Biochemist: How does a small helical protein grip a surface where greasy side chains lie among exposed backbone groups and charges? That is the problem posed by the thiol-disulfide oxidoreductase ResA from Alphaproteobacteria.

The target: MFTRQLLILFFCFFSNLSYSNDNNQLLLNDKSKKYQNIFLLTLNDKKEELKVSKKEITIMNFWATWCPPCIKEIPQLLEIKKKYADNINLVFVTMDLNVDAVIPKFLKKYKFKKMKMYKDSQMQLSEQLGVKILPTTIIFDKNINEVSRVEGLIDWLDTKNIKVIEELVNNI

The starting 72-residue minibinder: QQPSAVYIYALRIATKGPEMTREELREDVEELKEVAAKEPLSEEISRLVAQLNPDDRENAMKTAARIVAVYQ

In silico complex, binder last:
Amino acid sequence: MFTRQLLILFFCFFSNLSYSNDNNQLLLNDKSKKYQNIFLLTLNDKKEELKVSKKEITIMNFWATWCPPCIKEIPQLLEIKKKYADNINLVFVTMDLNVDAVIPKFLKKYKFKKMKMYKDSQMQLSEQLGVKILPTTIIFDKNINEVSRVEGLIDWLDTKNIKVIEELVNNI
Amino acid sequence: QQPSAVYIYALRIATKGPEMTREELREDVEELKEVAAKEPLSEEISRLVAQLNPDDRENAMKTAARIVAVYQ
């Protein structure tokens, strides 16, 4: 009589568990980075310098009208600006090539209010700041040091991300 | 929804190509091809990426501009 050895293979779905770093959350930089003279280009080709502030951090969001994850972030960032209005300078930098054609259509379609918008169709700003992916959001402190950067989509309204925003605002 | 690096590389080649050294252009074209292999791309964008020649500035800039135009 052959005794059946029951090889119970524990195929746990644990073999599909990967230890992933959650790079899609807001984290403070270990070392802040200073840039010389950051210039923003208005939709009308006027050059404006990002200036030191006594009371504001700057949240700079790089996006495009064809970028669905970028669009998903816009209402979340606008909600954060509304909550911390006096302490956040929220800036949207479009990387669309044909800004004059596409931005009016986008604003008519989505009806987002109070988007402070600049363009970087020629990549001067994104090259200076090392923007390599859309969306990218860069946070500057009041002295225009880069204190945080997020590449790709996050849930800005998640408690862990809001806590980082509150820390930055409270330490102005 | 996936972040898009292909557009950024294509936009840089199309707009900054005249200012790049030959080595910088080659590196950017090769990096674009590398990131393109990792993104879900339309057949049209995939075909245009395959046409990028890292050793031909005029080809690289024109083809990159066509890639950017597909996104618009």

Structural biologist: The site is mostly loops. The binder's first helix lies against target Trp66, Met95, Met123, Ile133 and Leu134, while its fourth touches Trp66 and Leu97. All structures and outcomes here come from comparing computed models, and none is measured.

Biochemist: Is the binder variant Gln2Pro/Arg12Lys a poorer binder than the starting sequence?

Structural biologist: No, it is predicted to be better, and becomes the parent sequence. In the first helix, Lys12 keeps arginine's contact with target Met123 and adds a salt bridge to Glu127. Loop residue 2 still only grazes target Pro69, while binder Gln1 gains target Pro68. The charge pair plausibly helps, though neither mutation is tested alone.

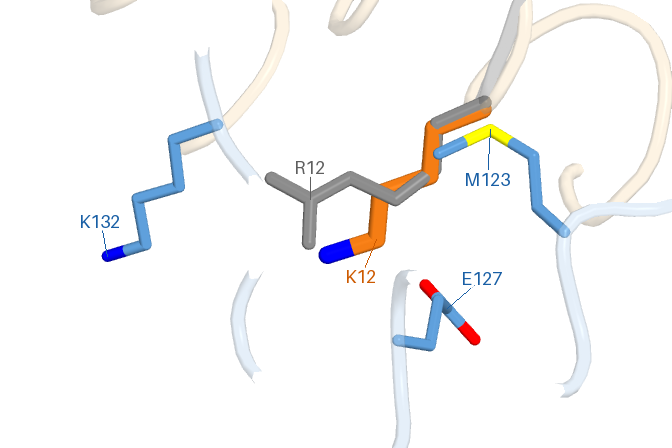
Arg12Lys, with the old side chain gray, the new one orange, and target Met123, Glu127 and Lys132 blue. Throughout, dashed lines are the polar contacts of just the one model drawn; the discussion ignores those that don't recur across predictions.

Biochemist: Which better describes Ile8Leu/Tyr71Phe, stronger than the parent sequence or weaker?

Structural biologist: Neither; predicted binding is about equal, so the parent stays. In the first helix, Leu8 keeps isoleucine's contacts with target Met95, Lys132, Ile133 and Leu134, adding Met123 and Val131. In the fourth, either ring at 71 rests against target Trp66. The mutations could be neutral or could cancel.

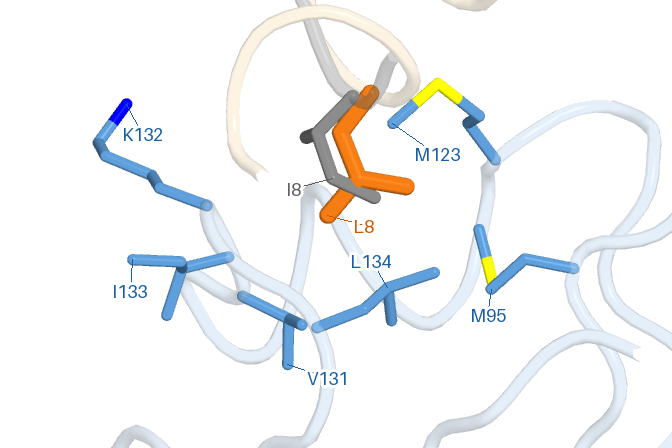
Ile8Leu among target Met95, Met123, Val131, Lys132, Ile133 and Leu134.

Biochemist: With Pro3Asp/Lys12Val, is binding tightened or loosened?

Structural biologist: Greatly loosened in the prediction, with no reliable bound arrangement. The parent's Pro3 sits against target Ile133 and Gly152, where a carboxylate may be unwelcome, and valine cannot replace lysine's salt bridge to target Glu127. Either could be responsible.

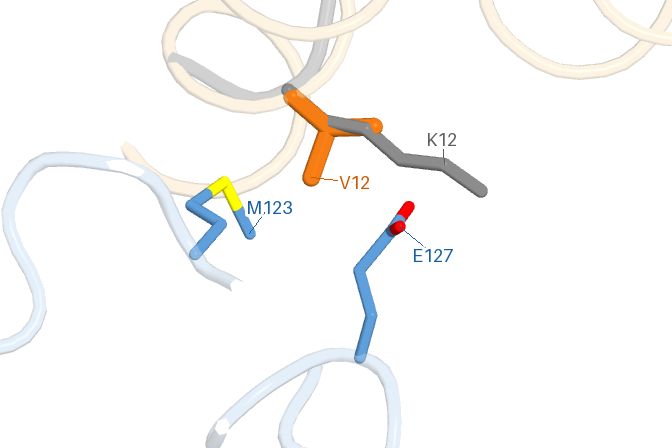
Lys12Val laid onto the parent's pose, beside target Met123 and Glu127.

Biochemist: True or false: Ser4Gly/Lys12Ile makes a weaker binder.

Structural biologist: True, it is predicted to be far weaker, and its placement is uncertain. Ser4, in the first helix, touches target Trp66 and shares a backbone hydrogen bond with Leu134. Glycine could keep that bond but may loosen the helix, while isoleucine removes the charge facing target Glu127.

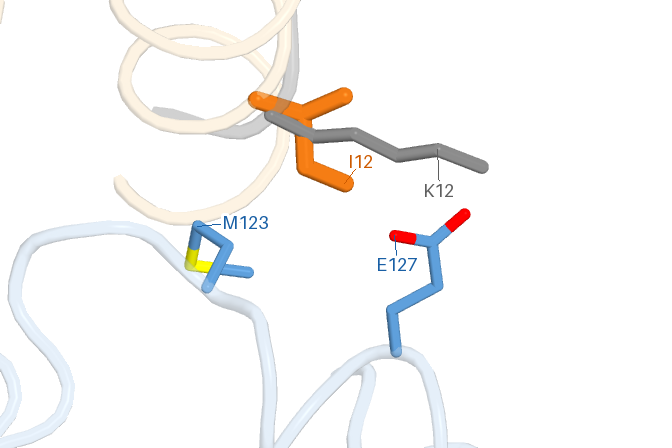
Lys12Ile near target Met123 and Glu127.

Biochemist: I'm worried Tyr7Lys/Ile8Asn might wreck binding. Should I be?

Structural biologist: Yes, binding is predicted to worsen sharply, and no convincing complex emerges. Tyr7, also in the first helix, leans on target Trp66 and hydrogen-bonds to the Met95 backbone. Replacing both it and Ile8 with polar residues probably strips the hydrophobic patch of its partners.

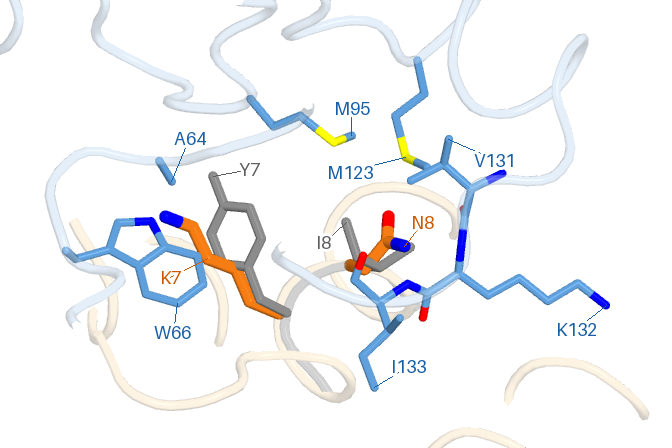
Tyr7Lys/Ile8Asn laid onto the parent's pose, near target Trp66, Met95, Met123 and Ile133.

Biochemist: Is Tyr71Asp/Gln72Arg a poorer binder than the parent sequence?

Structural biologist: Yes, much poorer as modelled, with no trustworthy geometry. Aspartate removes the ring that meets target Trp66, a plausible cost. Arginine may also contribute, although the terminal Gln72 it replaces only brushes the target around Asp96 and Leu97.

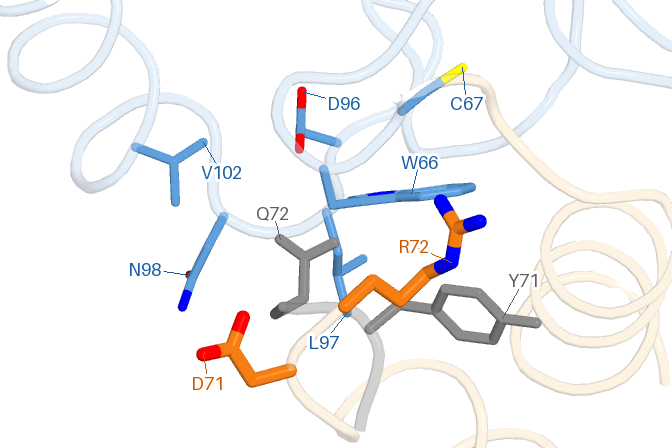
Tyr71Asp/Gln72Arg superimposed on the parent's pose, near target Trp66, Asp96, Leu97 and Asn98.

Biochemist: Is Gln1Met/Gln72Trp better described as stronger or weaker?

Structural biologist: Far weaker, by prediction, and it finds no dependable position. The parent's Gln1 rests on target Pro68 and Pro69, while Gln72 hardly engages. Both ends become more hydrophobic, but those contacts don't explain so large a loss.

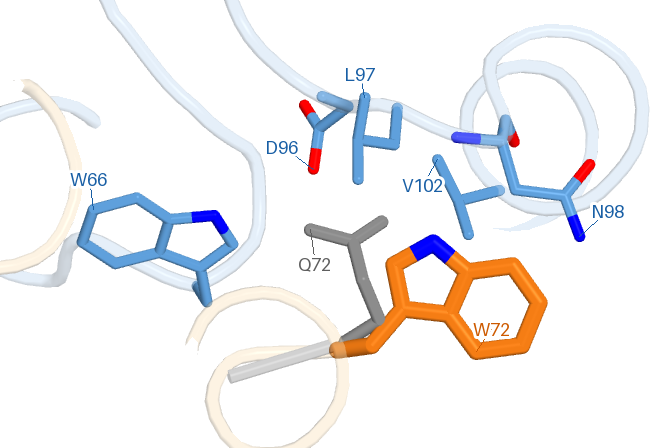
Gln72Trp near target Trp66, Asp96, Leu97, Asn98 and Val102.

Biochemist: Does Ser4Leu/Leu11Ile tighten binding or loosen it?

Structural biologist: It loosens predicted binding severely, leaving the docking unresolved. Ser4 lies close to the backbone of target Leu134, so leucine may not fit. Farther along the helix, Leu11 touches target Met123, and isoleucine's branching near the backbone could disturb that packing.

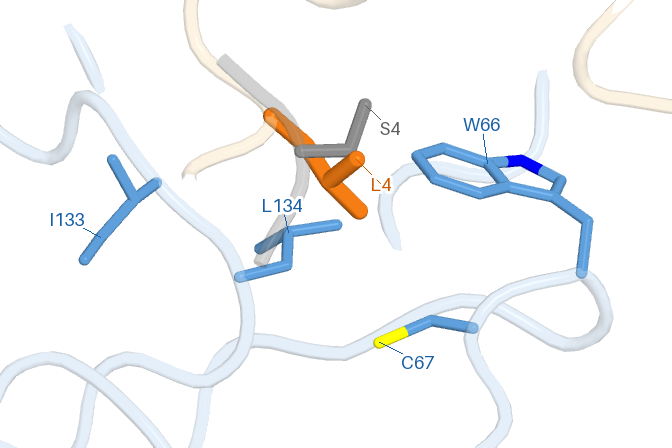
Ser4Leu beside target Trp66, Cys67, Ile133 and Leu134.

Biochemist: True or false: Tyr7Val/Gln72Tyr weakens binding.

Structural biologist: True, the computed loss is large, with no credible binding mode. Valine lacks both the ring and the hydroxyl that Tyr7 offers target Trp66 and Met95. That seems a likely cause, though the bulkier terminal residue may share the blame.

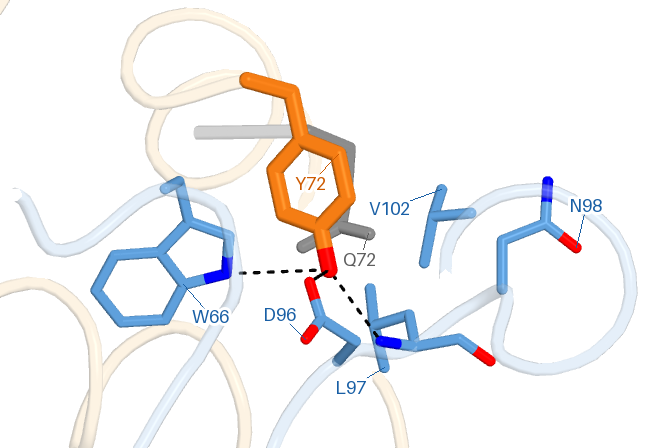
Gln72Tyr near target Trp66, Asp96, Leu97, Asn98 and Val102.

Biochemist: Should I worry that Ile8Leu/Thr15Val might wreck binding?

Structural biologist: No, it is expected to enhance binding greatly, and becomes the parent sequence. Leu8 again adds target Met123 and Val131. In the same helix, Thr15 only skims target Ser121 and Gln122, whereas Val15, with a methyl replacing the hydroxyl, settles against Gln122. Leu8's earlier neutral result hints that valine matters, but Tyr71Phe could have masked a benefit there.

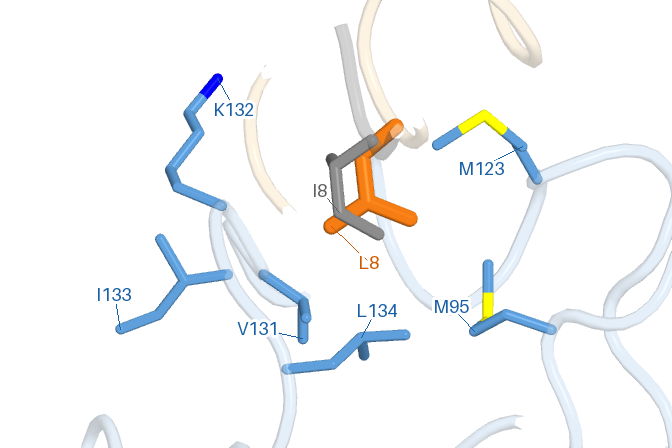
Ile8Leu among target Met95, Met123, Val131, Lys132, Ile133 and Leu134.

Biochemist: Is Ser4Asp/Val15Met a poorer binder than this new parent?

Structural biologist: Yes, far poorer in the prediction. In this parent, Ser4 contacts target Trp66, Ile133 and Leu134 and hydrogen-bonds to the Leu134 backbone; Asp4 keeps only Trp66. Met15 loses valine's snug contact with target Gln122. Both positions may prefer compact, uncharged residues, and a new salt bridge from binder Lys16 to target Glu127 doesn't compensate.

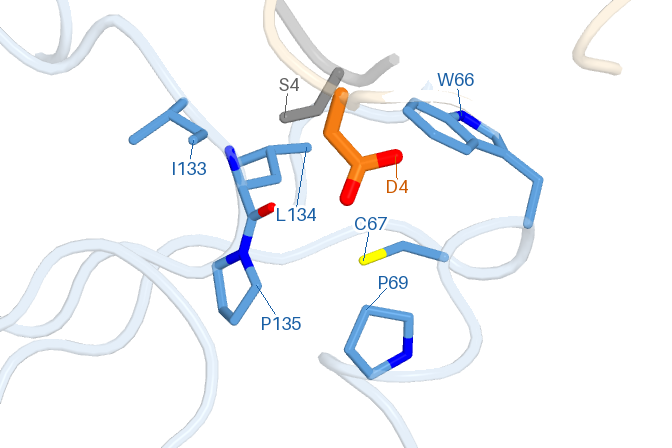
Ser4Asp near target Trp66, Cys67, Ile133 and Leu134.

Biochemist: Which describes Tyr7Phe/Tyr71Phe, a stronger binder or a weaker one?

Structural biologist: A much weaker one, as computed. Both rings still meet target Trp66, but Phe7 touches Leu134 and loses the packing and backbone hydrogen bond with Met95. Binder Lys16 again pairs with target Glu127, without rescuing it. Since Tyr71Phe is tolerated alongside Ile8Leu, I suspect the missing Tyr7 hydroxyl.

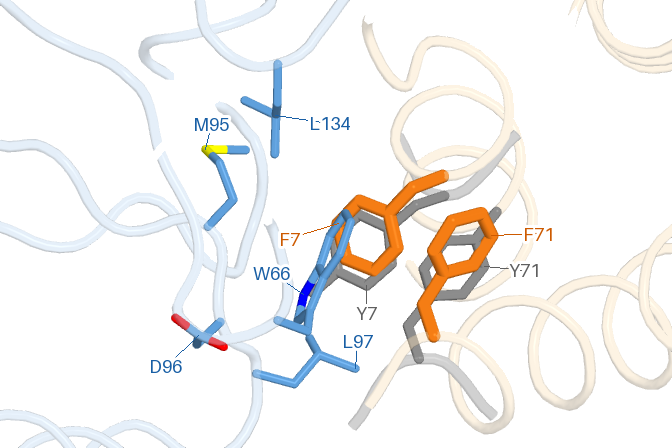
Tyr7Phe/Tyr71Phe beside target Trp66, Met95, Asp96, Leu97 and Leu134.

Biochemist: With Tyr7Leu/Lys16His, is the grip tightened or loosened?

Structural biologist: Loosened a great deal, judging by the model, which cannot place the binder reliably. Leucine cannot supply tyrosine's hydrogen bond to target Met95. Lys16, in the first helix, lies along target Met123 and Glu127 and bonds to the Met123 backbone; shorter, mostly neutral histidine may substitute poorly.

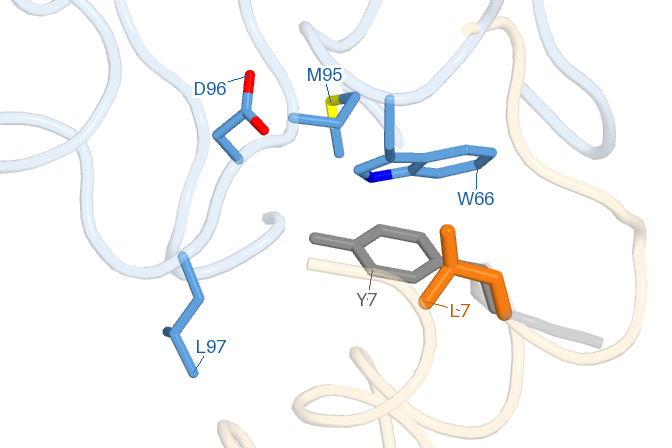
Tyr7Leu laid onto the parent's pose, near target Trp66, Met95, Asp96 and Leu97.

Biochemist: True or false: Leu8Val/Tyr71Trp makes a weaker binder.

Structural biologist: True, predicted binding falls steeply. Val8 keeps target Lys132, Ile133 and Leu134 but loses Met95, Met123 and Val131. Contacts also shift near the binder's start, where Ser4 stops packing against target Ile133 and Leu134. Valine looks too short, though Trp71, still against target Trp66, may contribute.

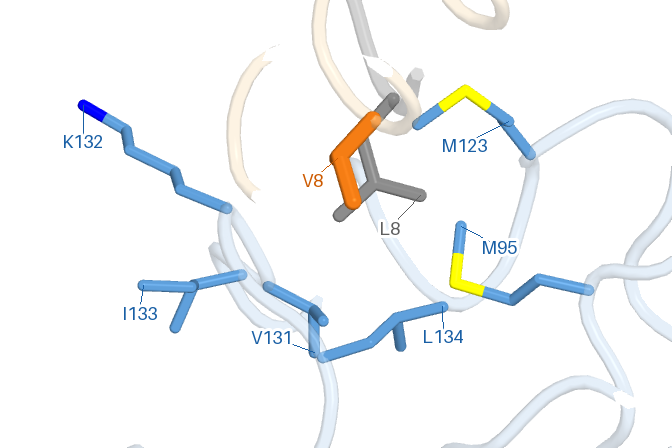
Leu8Val among target Met95, Met123, Val131, Lys132, Ile133 and Leu134.

Biochemist: I'm uneasy about Glu39Ala/Asn59Gln. Might it spoil binding?

Structural biologist: No, binding is predicted to improve, and this becomes the parent sequence. Neither position 39, in a loop, nor 59, in the fourth helix, holds a lasting target contact before or after. The contacts don't explain the gain.

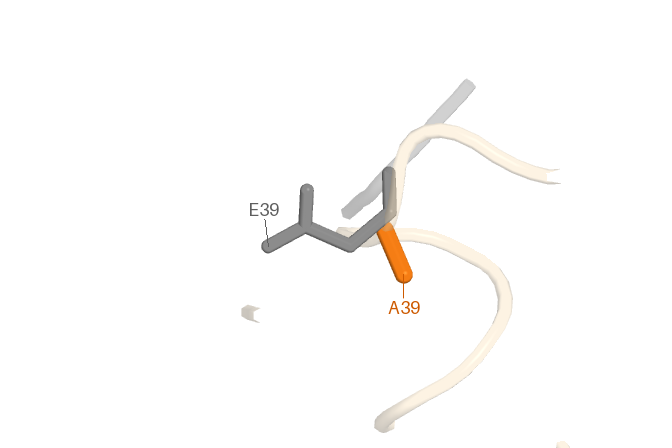
Glu39Ala, with no target residue close enough to be drawn.

Biochemist: Is Leu11Arg/Glu30Arg a poorer binder than that parent?

Structural biologist: Yes, it is modelled as poorer, so the parent stays. Leu11 nestles against target Leu97 and Met123. Arg11 keeps Met123 and hydrogen-bonds to the target's Met95 and Asp120 backbones, but gives up Leu97. Binder Leu8 also loses target Met123, while binder Gln72 gains Leu97. The new bonds may not repay the cost of partly burying a charge. Position 30, in the second helix, makes no persistent target contact either way, though its charge reversal could matter.

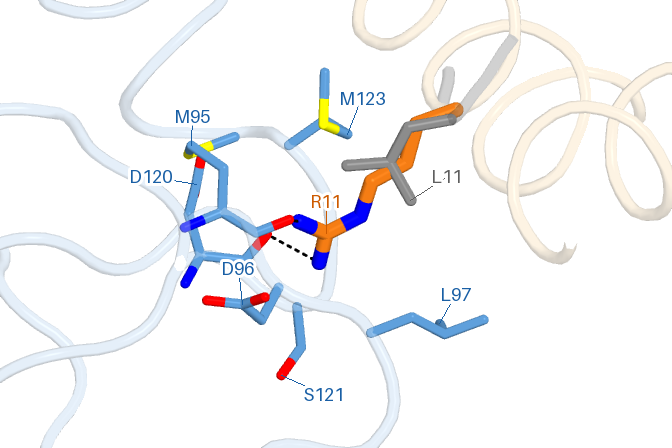
Leu11Arg near target Met95, Leu97, Asp120 and Met123.

Biochemist: Which design comes out best overall?

Structural biologist: The one carrying Gln2Pro/Ile8Leu/Arg12Lys/Thr15Val/Glu39Ala/Asn59Gln, predicted to bind far better than the start, with a confidently modelled interface.

Its sequence: QPPSAVYLYALKIAVKGPEMTREELREDVEELKEVAAKAPLSEEISRLVAQLNPDDREQAMKTAARIVAVYQ

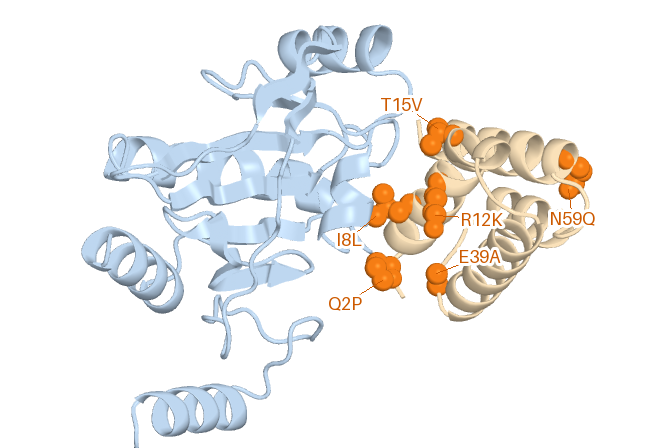
The final complex, with the target pale blue, the binder pale orange, and side chains that differ from the start as orange spheres.

Biochemist: So what does this target want from a binder?

Structural biologist: The mutations come in pairs, so individual preferences are inferences. The predictions favor a first helix with small Ser4 at the backbone of target Leu134, Tyr7 offering a ring to Trp66 and a hydroxyl to the Met95 backbone, and leucines at 8 and 11 covering the hydrophobic patch around target Met123. They also favor compact Val15 against target Gln122 and lysines at 12 and 16 pairing with Glu127. From the fourth helix, binder Val68 and Tyr71 cover target Leu97 and Trp66, and terminal Gln72 hydrogen-bonds to target Asp96.

They disfavor variants that put glycine, bulk or charge at binder position 4, replace Tyr7, shorten position 8 or make it polar, put charge at 11 or 71, remove the positive charge at 12, or enlarge residue 72.